Researcher: The starting design is a nanobody against a vertebrate UBX domain-containing protein.

Target: SQRDAQEKEIAEQAKREQLKQEKQQEKEALMASLAESLPPEPAAEGAEAPVTRLRVRTPQGEFLERRFLVSQPLRALITFVASRGFAQRDFKLLTTFPRRDLSVLDPDKSFEELKLFPQETLFLEARN

Starting nanobody: EVQLVESGGGLVQAGGSLRLSCVASGIDSGLYVAAWYRQPPGNERDWVATIAGGRTFYADSVKGRFTVSRDNAKNTLYLQMNSLEPEDTATYYCWDYTHMIWGQGTLVTVSS

Computed backbone of the complex, before any changes:
């Protein structure tokens, strides 16, 4: 009947909303896990090893900023931006001049090796 | 090489309890095992629980019955499962978000 079909559709919609909420919870858990895996942020002053300040512009125009030791790997920056919702699967991470796509580089290379110090401004570009 | 090894599965009657462990090994300090998933027979892998940043996260179906915890000194993730139901029957896996690797799985069978 028409009533039975409508009740079935409402039930299917409620199930989709529950799954959507659960996926959001899983995503929040992922972002929390990535943030926790980051090394401690070095102090702005008095750090015992050389520090780089990396500033990443999002597609919305906001900036994500964090200090790292120059000896730390590019993976730490990739993890940082992913922890803020910008997974490498969905975004490229680029320098400005010369334009380099850091997303294709070895993530185990250090910021020192990649010459991303003492500060650098980068930007995120959505992948198609 | 990073490895995750789950243990503690087995056969248990409905209403019973089991404690699962996931030991992370093979590599230095960068391993953060944080999540449990499960795969019921013939079905896809479903998220169960995550512990990160001092917070715990649970799928609705296990809230109040399961407790996730972690001992970072031992690189071990735990899942305490209470009030088990036949629907909890699955192979349970741990997951490391930072290296995107799975464990081998431990089978939990809950009989009525």
């Amino acid at each position: 009947s028409q009533r039975d079909a409508q009740e079935k559709e409402i039930a299917e919609q409620a199930k989709r909303e529950q799954l959507k909420q659960e996926k959001q919870q899983e995503k929040e858990a992922l972002m929390a896990s990535l943030a926790e895996s980051l090394p401690p942020e070095p102090a702005a002053e008095g750090a015992e090893a050389p520090v780089t300040r990396l500033r990443v512009r999002t597609p919305q125009g906001e900036f994500l900023e964090r200090r790292f030791l120059v000896s730390q790997p590019l993976r730490a920056l990739i993890t940082f931006v992913a922890s803020r919702g910008f997974a490498q699967r969905d975004f490229k991470l680029l320098t400005t001049f010369p334009r380099r796509d850091l997303s294709v580089l070895d993530p185990d290379k250090s910021f020192e090796e990649l010459k991303l110090f003492p500060q650098e401004t980068l930007f995120l570009e959505a992948r198609n | 090489e990073v490895q995750l090894v789950e243990s503690g599965g087995g056969l248990v009657q409905a209403g019973g309890s089991l404690r699962l462990s996931c030991v992370a090994s093979g590599i230095d300090s960068g391993l953060y095992v944080a999540a449990w998933y499960r795969q019921p027979p013939g079905n896809e892998r479903d998220w169960v629980a995550t512990i990160a940043g001092g917070r715990t996260f649970y799928a609705d179906s296990v809230k109040g019955r399961f407790t996730v915890s972690r001992d970072n000194a031992k690189n071990t993730l735990y899942l305490q499962m209470n009030s088990l139901e036949p629907e909890d029957t699955a192979t349970y896996y741990c997951w490391d978000y930072t290296h995107m690797i799975w464990g081998q799985g431990t089978l939990v069978t809950v009989s009525s």

With each chain numbered sequentially, how does the binder sit?

Modeller: All structures and binding effects here are computed estimates, untested by experiment. The binder lies along a helical stretch of the target. In its framework, Tyr37 hydrogen-bonds to target Glu26, Trp47 rests against target Glu22, Gln25 and Glu26, the Asp60 backbone bonds to target Glu22, and Arg70 forms a salt bridge with target Glu36. Its CDR2 loop covers target Ala29, Ala32 and Ser33, while CDR1 meets target Ser37 and CDR3 meets target Leu30.

Researcher: Binder Ala34 grazes target Ser33, the Gly53 backbone bonds to target Glu36, and Phe57 covers target Glu28, Ala29 and Ala32. Should I expect alanine 34 to lysine, glycine 53 to leucine and phenylalanine 57 to asparagine to leave binding intact, or change it?

Modeller: Change it, much for the worse, in the prediction. No reliable pose emerges. Asparagine may cover the target's alanines poorly, but the three edits cannot be separated.

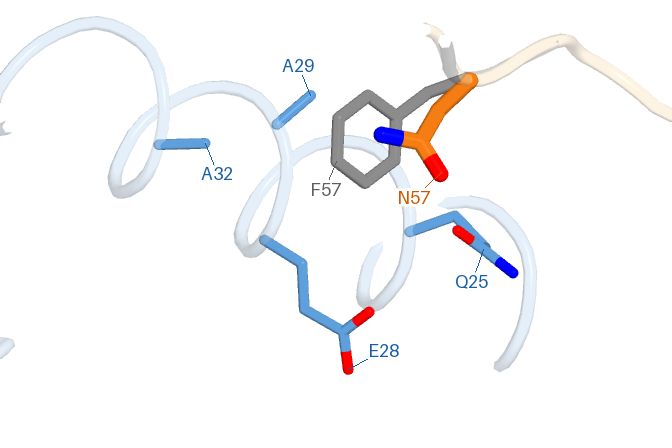
Phenylalanine 57 to asparagine near target Glu28, Ala29 and Ala32, with the old side chain gray, the new one orange and target residues blue. These views use one predicted model apiece and draw its polar contacts as dashes; the text follows the consensus of the predictions, so the two can differ.

Researcher: Binder Tyr32 rests on target Ser37, which Thr98 just brushes. With tyrosine 32 to tryptophan, phenylalanine 57 to tyrosine and threonine 98 to asparagine, how would the binder fare?

Modeller: Likely far worse than the start. Its placement is uncertain, so the contacts cannot identify a cause.

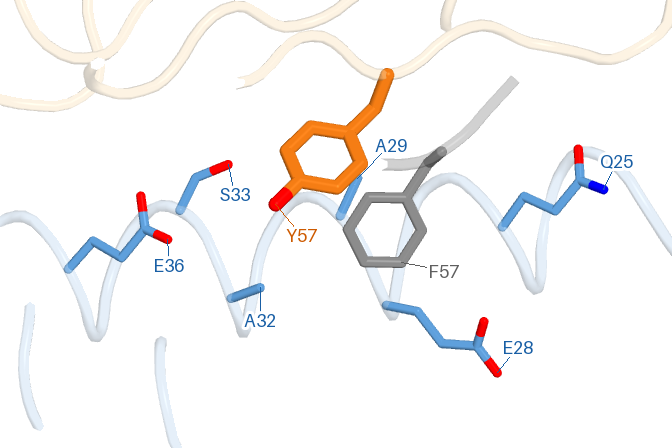
Phenylalanine 57 to tyrosine near target Ala29, Ala32 and Glu36.

Researcher: Binder Arg55 has no lasting target contact. If arginine 55 to serine were the only difference, would binding remain the same?

Modeller: No, it is predicted to fall sharply, with no dependable pose. Contacts don't explain this, though losing a positive charge against a glutamate-rich helix may matter.

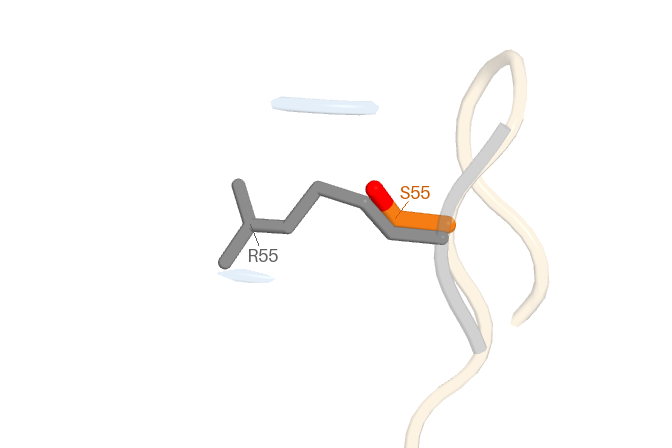
Arginine 55 to serine, with no target residue close enough to draw.

Researcher: Binder Tyr32, Thr50 and Tyr97 touch target Ser37, Ala29 and Leu30, respectively. Would a design with tyrosine 32 to serine, threonine 50 to leucine and tyrosine 97 to isoleucine outcompete the start?

Modeller: No, it is expected to lose heavily, and it finds no settled position. Removing two aromatic rings could cost packing, or leucine could crowd the helix.

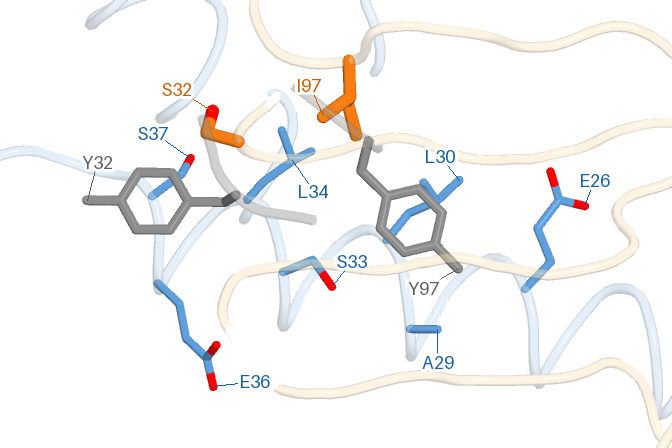
Tyrosine 97 to isoleucine and tyrosine 32 to serine near target Leu30, Leu34 and Ser37.

Researcher: Binder Ala59 only skims target Glu22. Does alanine 59 to leucine undermine what the start does well?

Modeller: No, it builds on it, improving predicted binding, and becomes the current lead. Leu59 lies against target Glu22, although the binder's Asp60 backbone loses its bond there. The longer side chain probably reaches the glutamate's nonpolar stem.

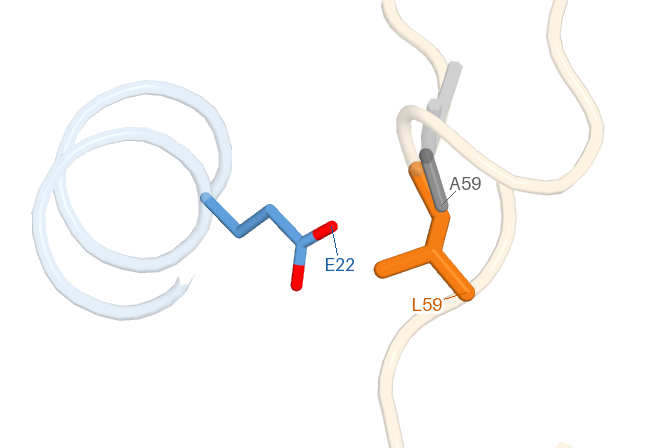
Alanine 59 to leucine beside target Glu22.

Researcher: Binder Gly30 and Arg55 lack steady contacts, and Thr98 grazes target Ser37 and Arg75. Should I expect glycine 30 to aspartate, arginine 55 to serine and threonine 98 to arginine to change binding?

Modeller: Yes, predicted binding is far worse, with no trustworthy pose. Ser55 was damaging alone in the starting design and may contribute here.

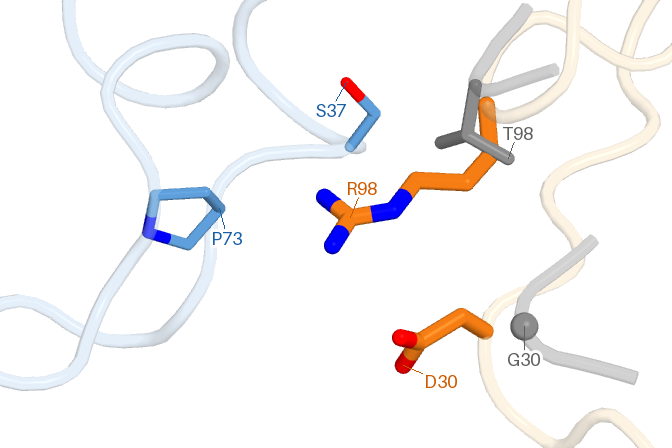
Threonine 98 to arginine and glycine 30 to aspartate, with target Ser37 and Pro73.

Researcher: Binder Phe57 still covers target Glu28, Ala29 and Ala32. How would phenylalanine 57 to valine fare against the current lead?

Modeller: Likely far worse, and the binder cannot be placed reliably. The small target alanines presumably leave a flat patch that a ring can cover and a short, branched valine cannot.

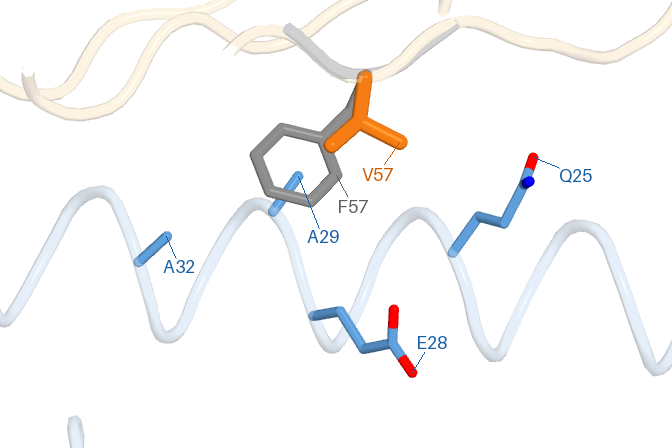
Phenylalanine 57 to valine near target Glu28, Ala29 and Ala32.

Researcher: Take glycine 53 to lysine, arginine 55 to serine and threonine 98 to arginine. Of these binder residues, only Gly53 bonds to the target, at Glu36. Would binding remain the same?

Modeller: No, it is expected to decrease greatly. No clear pose forms, so added positive charge alone seems insufficient.

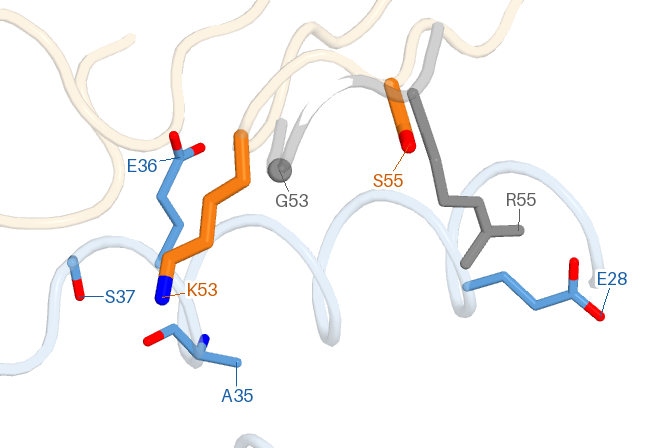
Glycine 53 to lysine and arginine 55 to serine, with target Glu28, Glu36 and Ser37.

Researcher: Binder Gly54, between those two CDR2 positions, has no stable contact. Would glycine 53 to lysine, glycine 54 to arginine and arginine 55 to serine outcompete the current lead?

Modeller: Yes, the prediction favors this design, and all three edits carry forward. The pose shifts, all three backbones hydrogen-bond to target Glu36, and the Ser55 side chain adds another bond. Binder Val33 gains packing against target Ser33, while binder Tyr32, Thr50 and Ala52 each lose a contact. The loop seems to cradle the carboxylate, and Arg54 may replace the charge lost at 55, though no design isolates it.

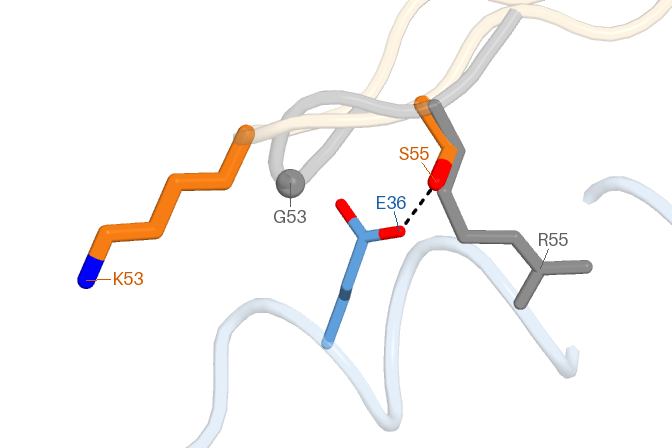
Glycine 53 to lysine and arginine 55 to serine beside target Glu36.

Researcher: Now binder Thr50 skims target Ala29 and Ser33, Ala52 sits on target Ser33, and Tyr97 lies against target Leu30 and Leu34. Do threonine 50 to valine, alanine 52 to leucine and tyrosine 97 to phenylalanine undermine the current lead?

Modeller: Yes, severely, according to the prediction, which leaves the pose unresolved. Leucine may be too bulky so near the helix, but either lost hydroxyl could also matter.

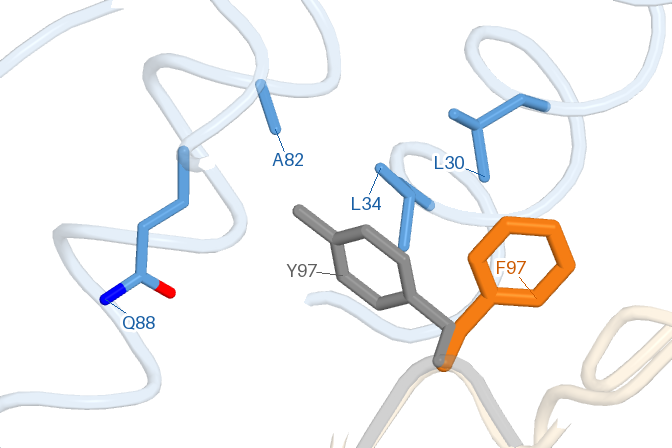
Tyrosine 97 to phenylalanine near target Leu30, Leu34 and Ala82.

Researcher: Should I expect alanine 52 to glycine, removing the methyl beside target Ser33, to leave binding intact?

Modeller: Yes, predicted binding is about the same, and the edit is not kept. Gly52 only brushes target Ser33 and Glu36, while binder Thr50 regains packing against target Ala29, perhaps an even trade.

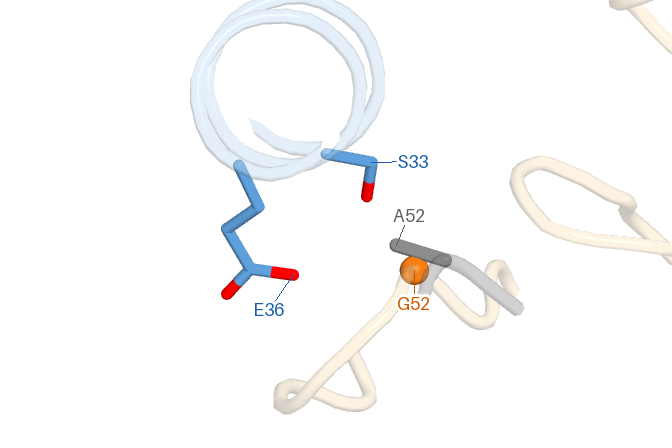
Alanine 52 to glycine near target Ser33 and Glu36.

Researcher: The binder's Lys53 and Arg54 backbones hold target Glu36, and Phe57 covers target Ala29 and Ala32. How would lysine 53 to leucine, arginine 54 to tyrosine and phenylalanine 57 to isoleucine fare?

Modeller: Likely far worse than the current lead, with no credible pose. Losing two positive charges near the glutamate and the ring over the alanines could both contribute.

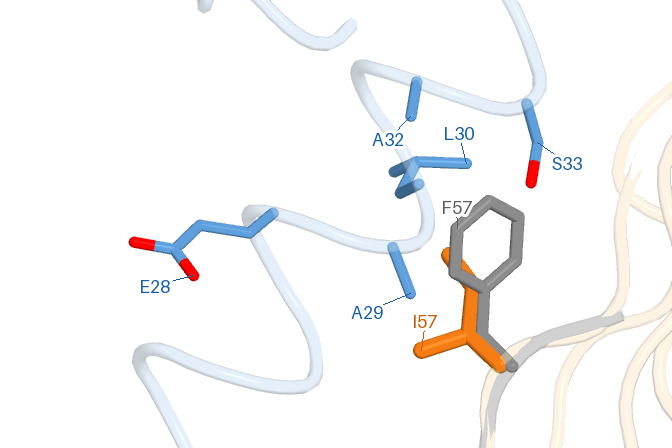
Phenylalanine 57 to isoleucine near target Ala29, Ala32 and Ser33.

Researcher: Binder Ala52 touches target Ser33, Leu59 touches target Glu22, and Met100 scarcely reaches target Arg89. With alanine 52 to glycine, leucine 59 to alanine and methionine 100 to aspartate, would binding remain the same?

Modeller: No, it is predicted to increase, making this the current lead. Asp100 forms a salt bridge with target Arg89. Ala59 still packs against target Glu22, which binder Ser61 now hydrogen-bonds through backbone and side chain. Gly52 makes only light contact, and Lys53 gains packing against target Glu36. Since Gly52 alone was neutral, the new charge pair or the rearrangement around position 59 probably accounts for the gain.

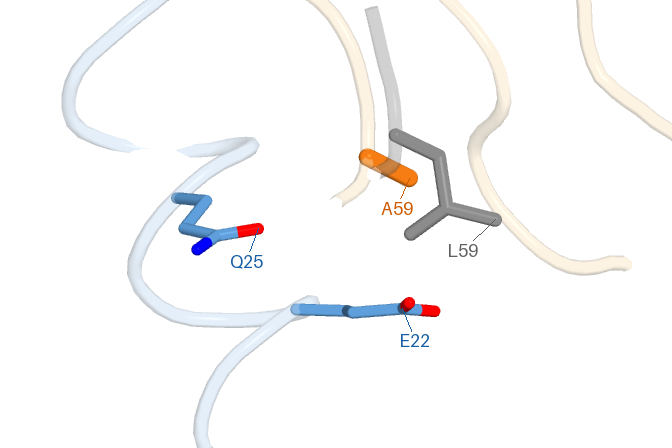
Leucine 59 to alanine near target Glu22 and Gln25.

Researcher: Binder Tyr97 rests on target Leu30 and Leu34. Would tyrosine 97 to tryptophan outcompete the current lead?

Modeller: Plausibly not; they look evenly matched in the prediction, so tyrosine stays. Trp97 keeps both leucine contacts and reaches target Thr79, but binder Asp60 loses a backbone bond to target Gln25. This hydrophobic patch apparently accepts either ring.

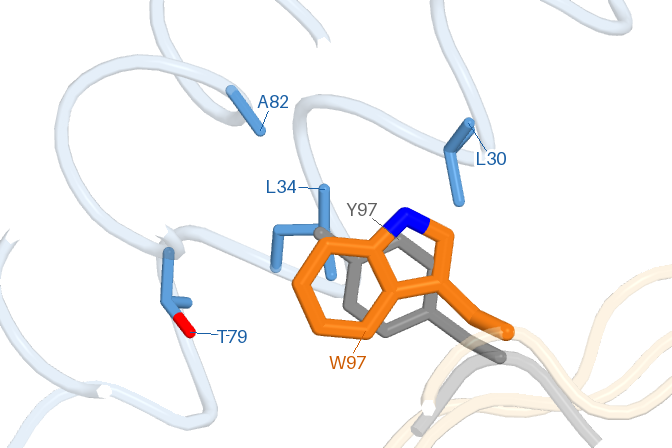
Tyrosine 97 to tryptophan near target Leu30, Leu34 and Thr79.

Researcher: Binder Ser55 bonds to target Glu36, Phe57 covers the target's alanines, and Thr98 leans on target Arg75. Do serine 55 to aspartate, phenylalanine 57 to glutamine and threonine 98 to glutamine undermine the current lead?

Modeller: Yes, predicted binding is weaker. Asp55 keeps the backbone bond and gains a hydrogen bond to target Ser33, but puts negative charge beside target Glu36. Gln57 retains only target Ala29, while Gln98 still meets target Arg75. Binder residues 59 to 61 also lose contacts with target Glu22 and Gln25. Repulsion and reduced packing are both plausible causes.

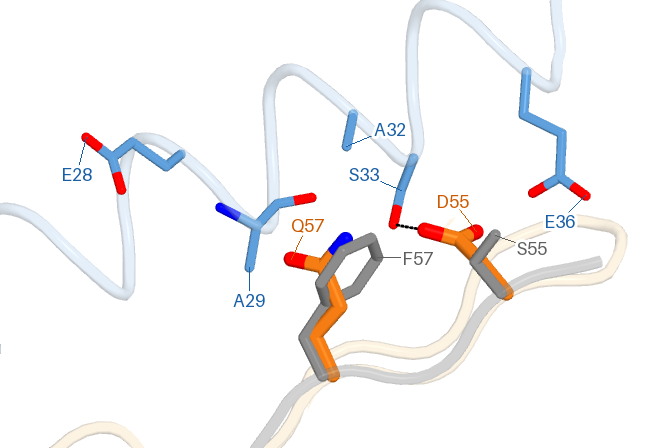
Serine 55 to aspartate and phenylalanine 57 to glutamine near target Ala29, Ser33 and Glu36.

Researcher: Binder Ile51 grazes target Ser33, with Ser55 and Phe57 placed as before. Should I expect isoleucine 51 to tyrosine, serine 55 to asparagine and phenylalanine 57 to tyrosine to change binding?

Modeller: Expect it to stay intact, leaving the current lead in place. Tyr51 makes no lasting contact, and Asn55 preserves the bonds to target Glu36. Tyr57 covers both target alanines and also bonds to that glutamate, though binder Lys53 loses its packing there. The replacements at 55 and 57 seem to do much the same jobs as before.

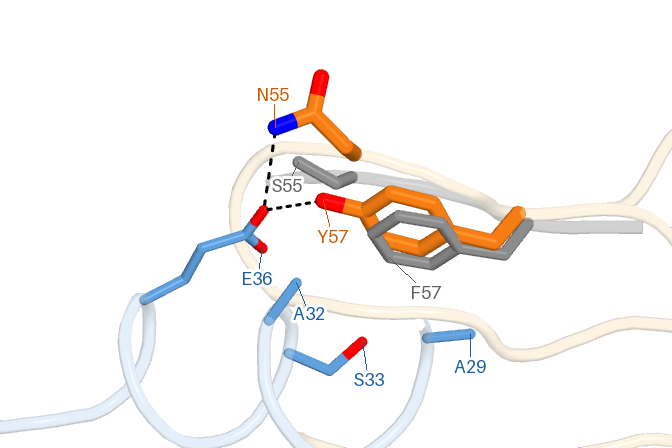
Phenylalanine 57 to tyrosine and serine 55 to asparagine near target Ala29, Ala32 and Glu36.

Researcher: Binder Ser55 holds target Glu36 through backbone and hydroxyl. If serine 55 to glutamine were the only difference, would binding remain the same?

Modeller: Yes, roughly, in the prediction, so serine stays. Gln55 keeps the backbone bond and trades the side-chain bond for packing, while binder Arg54 loses packing against that glutamate. The hydroxyl appears dispensable.

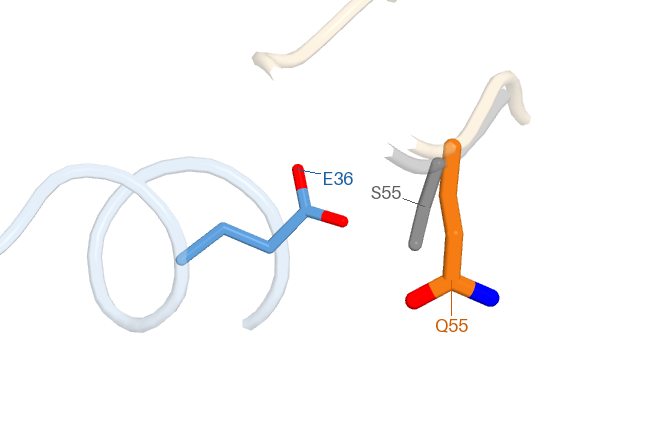
Serine 55 to glutamine beside target Glu36.

Researcher: Binder Tyr32 now has no steady partner, Ser55 holds target Glu36, and Thr98 touches target Arg75. Would tyrosine 32 to glutamate, serine 55 to arginine and threonine 98 to arginine outcompete the current lead?

Modeller: Yes, it is predicted to, and it takes over. Glu32 hydrogen-bonds to target Ser37. Arg55 keeps the backbone bond and packs against target Glu36, as binder Lys53 stops doing so. Arg98 forms a salt bridge with Asp108 in a target loop, despite lying against the like-charged target Arg75. Better charge matching may help, but credit belongs to the group, and Arg98 also appeared in two much poorer designs before the pose shifted.

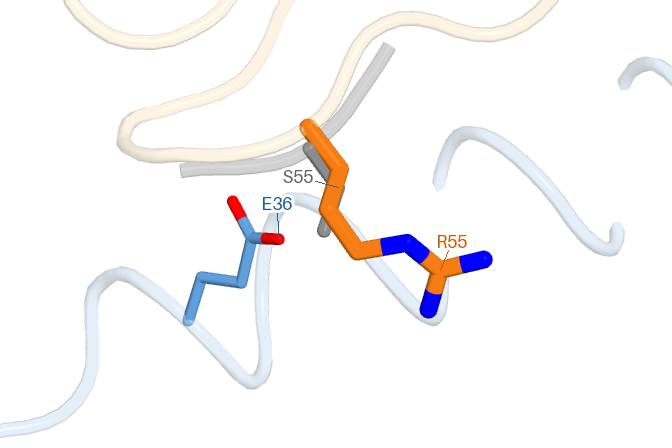
Serine 55 to arginine beside target Glu36.

Researcher: Binder Asp28, Ser29 and His99 have no persistent target contacts. Do aspartate 28 to threonine, serine 29 to glycine and histidine 99 to tyrosine undermine the current lead?

Modeller: No, the design keeps pace in the prediction, without replacing it. The new residues don't engage the target either, which probably explains the tolerance.

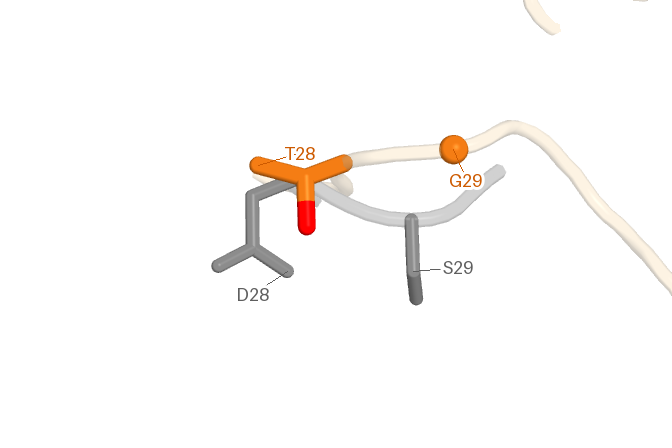
Aspartate 28 to threonine and serine 29 to glycine, with no target residue close enough to draw.

Researcher: Which design is best overall?

Modeller: The one carrying Glu32, Gly52, Lys53, Arg54, Arg98 and Asp100, with Arg55 and Ala59 restored. It is predicted to bind far better than the start, through a confidently modelled interface.

Final nanobody: EVQLVESGGGLVQAGGSLRLSCVASGIDSGLEVAAWYRQPPGNERDWVATIGKRRTFYADSVKGRFTVSRDNAKNTLYLQMNSLEPEDTATYYCWDYRHDIWGQGTLVTVSS

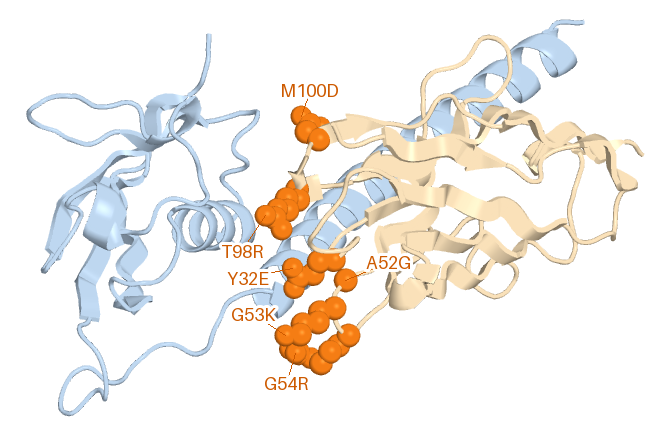
The final complex, with the target pale blue, the binder pale orange and side chains that differ from the start as orange spheres.

Researcher: What does this target want from a binder?

Modeller: The predictions favor a positively charged CDR2 loop whose backbone at 53 to 55 holds target Glu36. Once that arrangement exists, position 55 accepts serine, asparagine, glutamine or arginine. They also favor aromatic rings: phenylalanine or tyrosine at 57 over target Ala29 and Ala32, and tyrosine or tryptophan at 97 against target Leu30 and Leu34. Position 52 suits alanine or glycine.

Binder Tyr37 and Trp47, never edited, sit against target Glu26, while binder residues 59 to 61 engage target Glu22 and Gln25. Around these, the favored design pairs Glu32 with target Ser37 and Arg98 with target Asp108. Binder Asp100 is less certain, since its salt bridge is not among the final contacts.

The predictions argue against a short aliphatic residue at 57 and against stripping positive charge from CDR2. On the weaker evidence of combined edits, they also discourage bulk at 52 and an acidic residue at 55, beside target Glu36.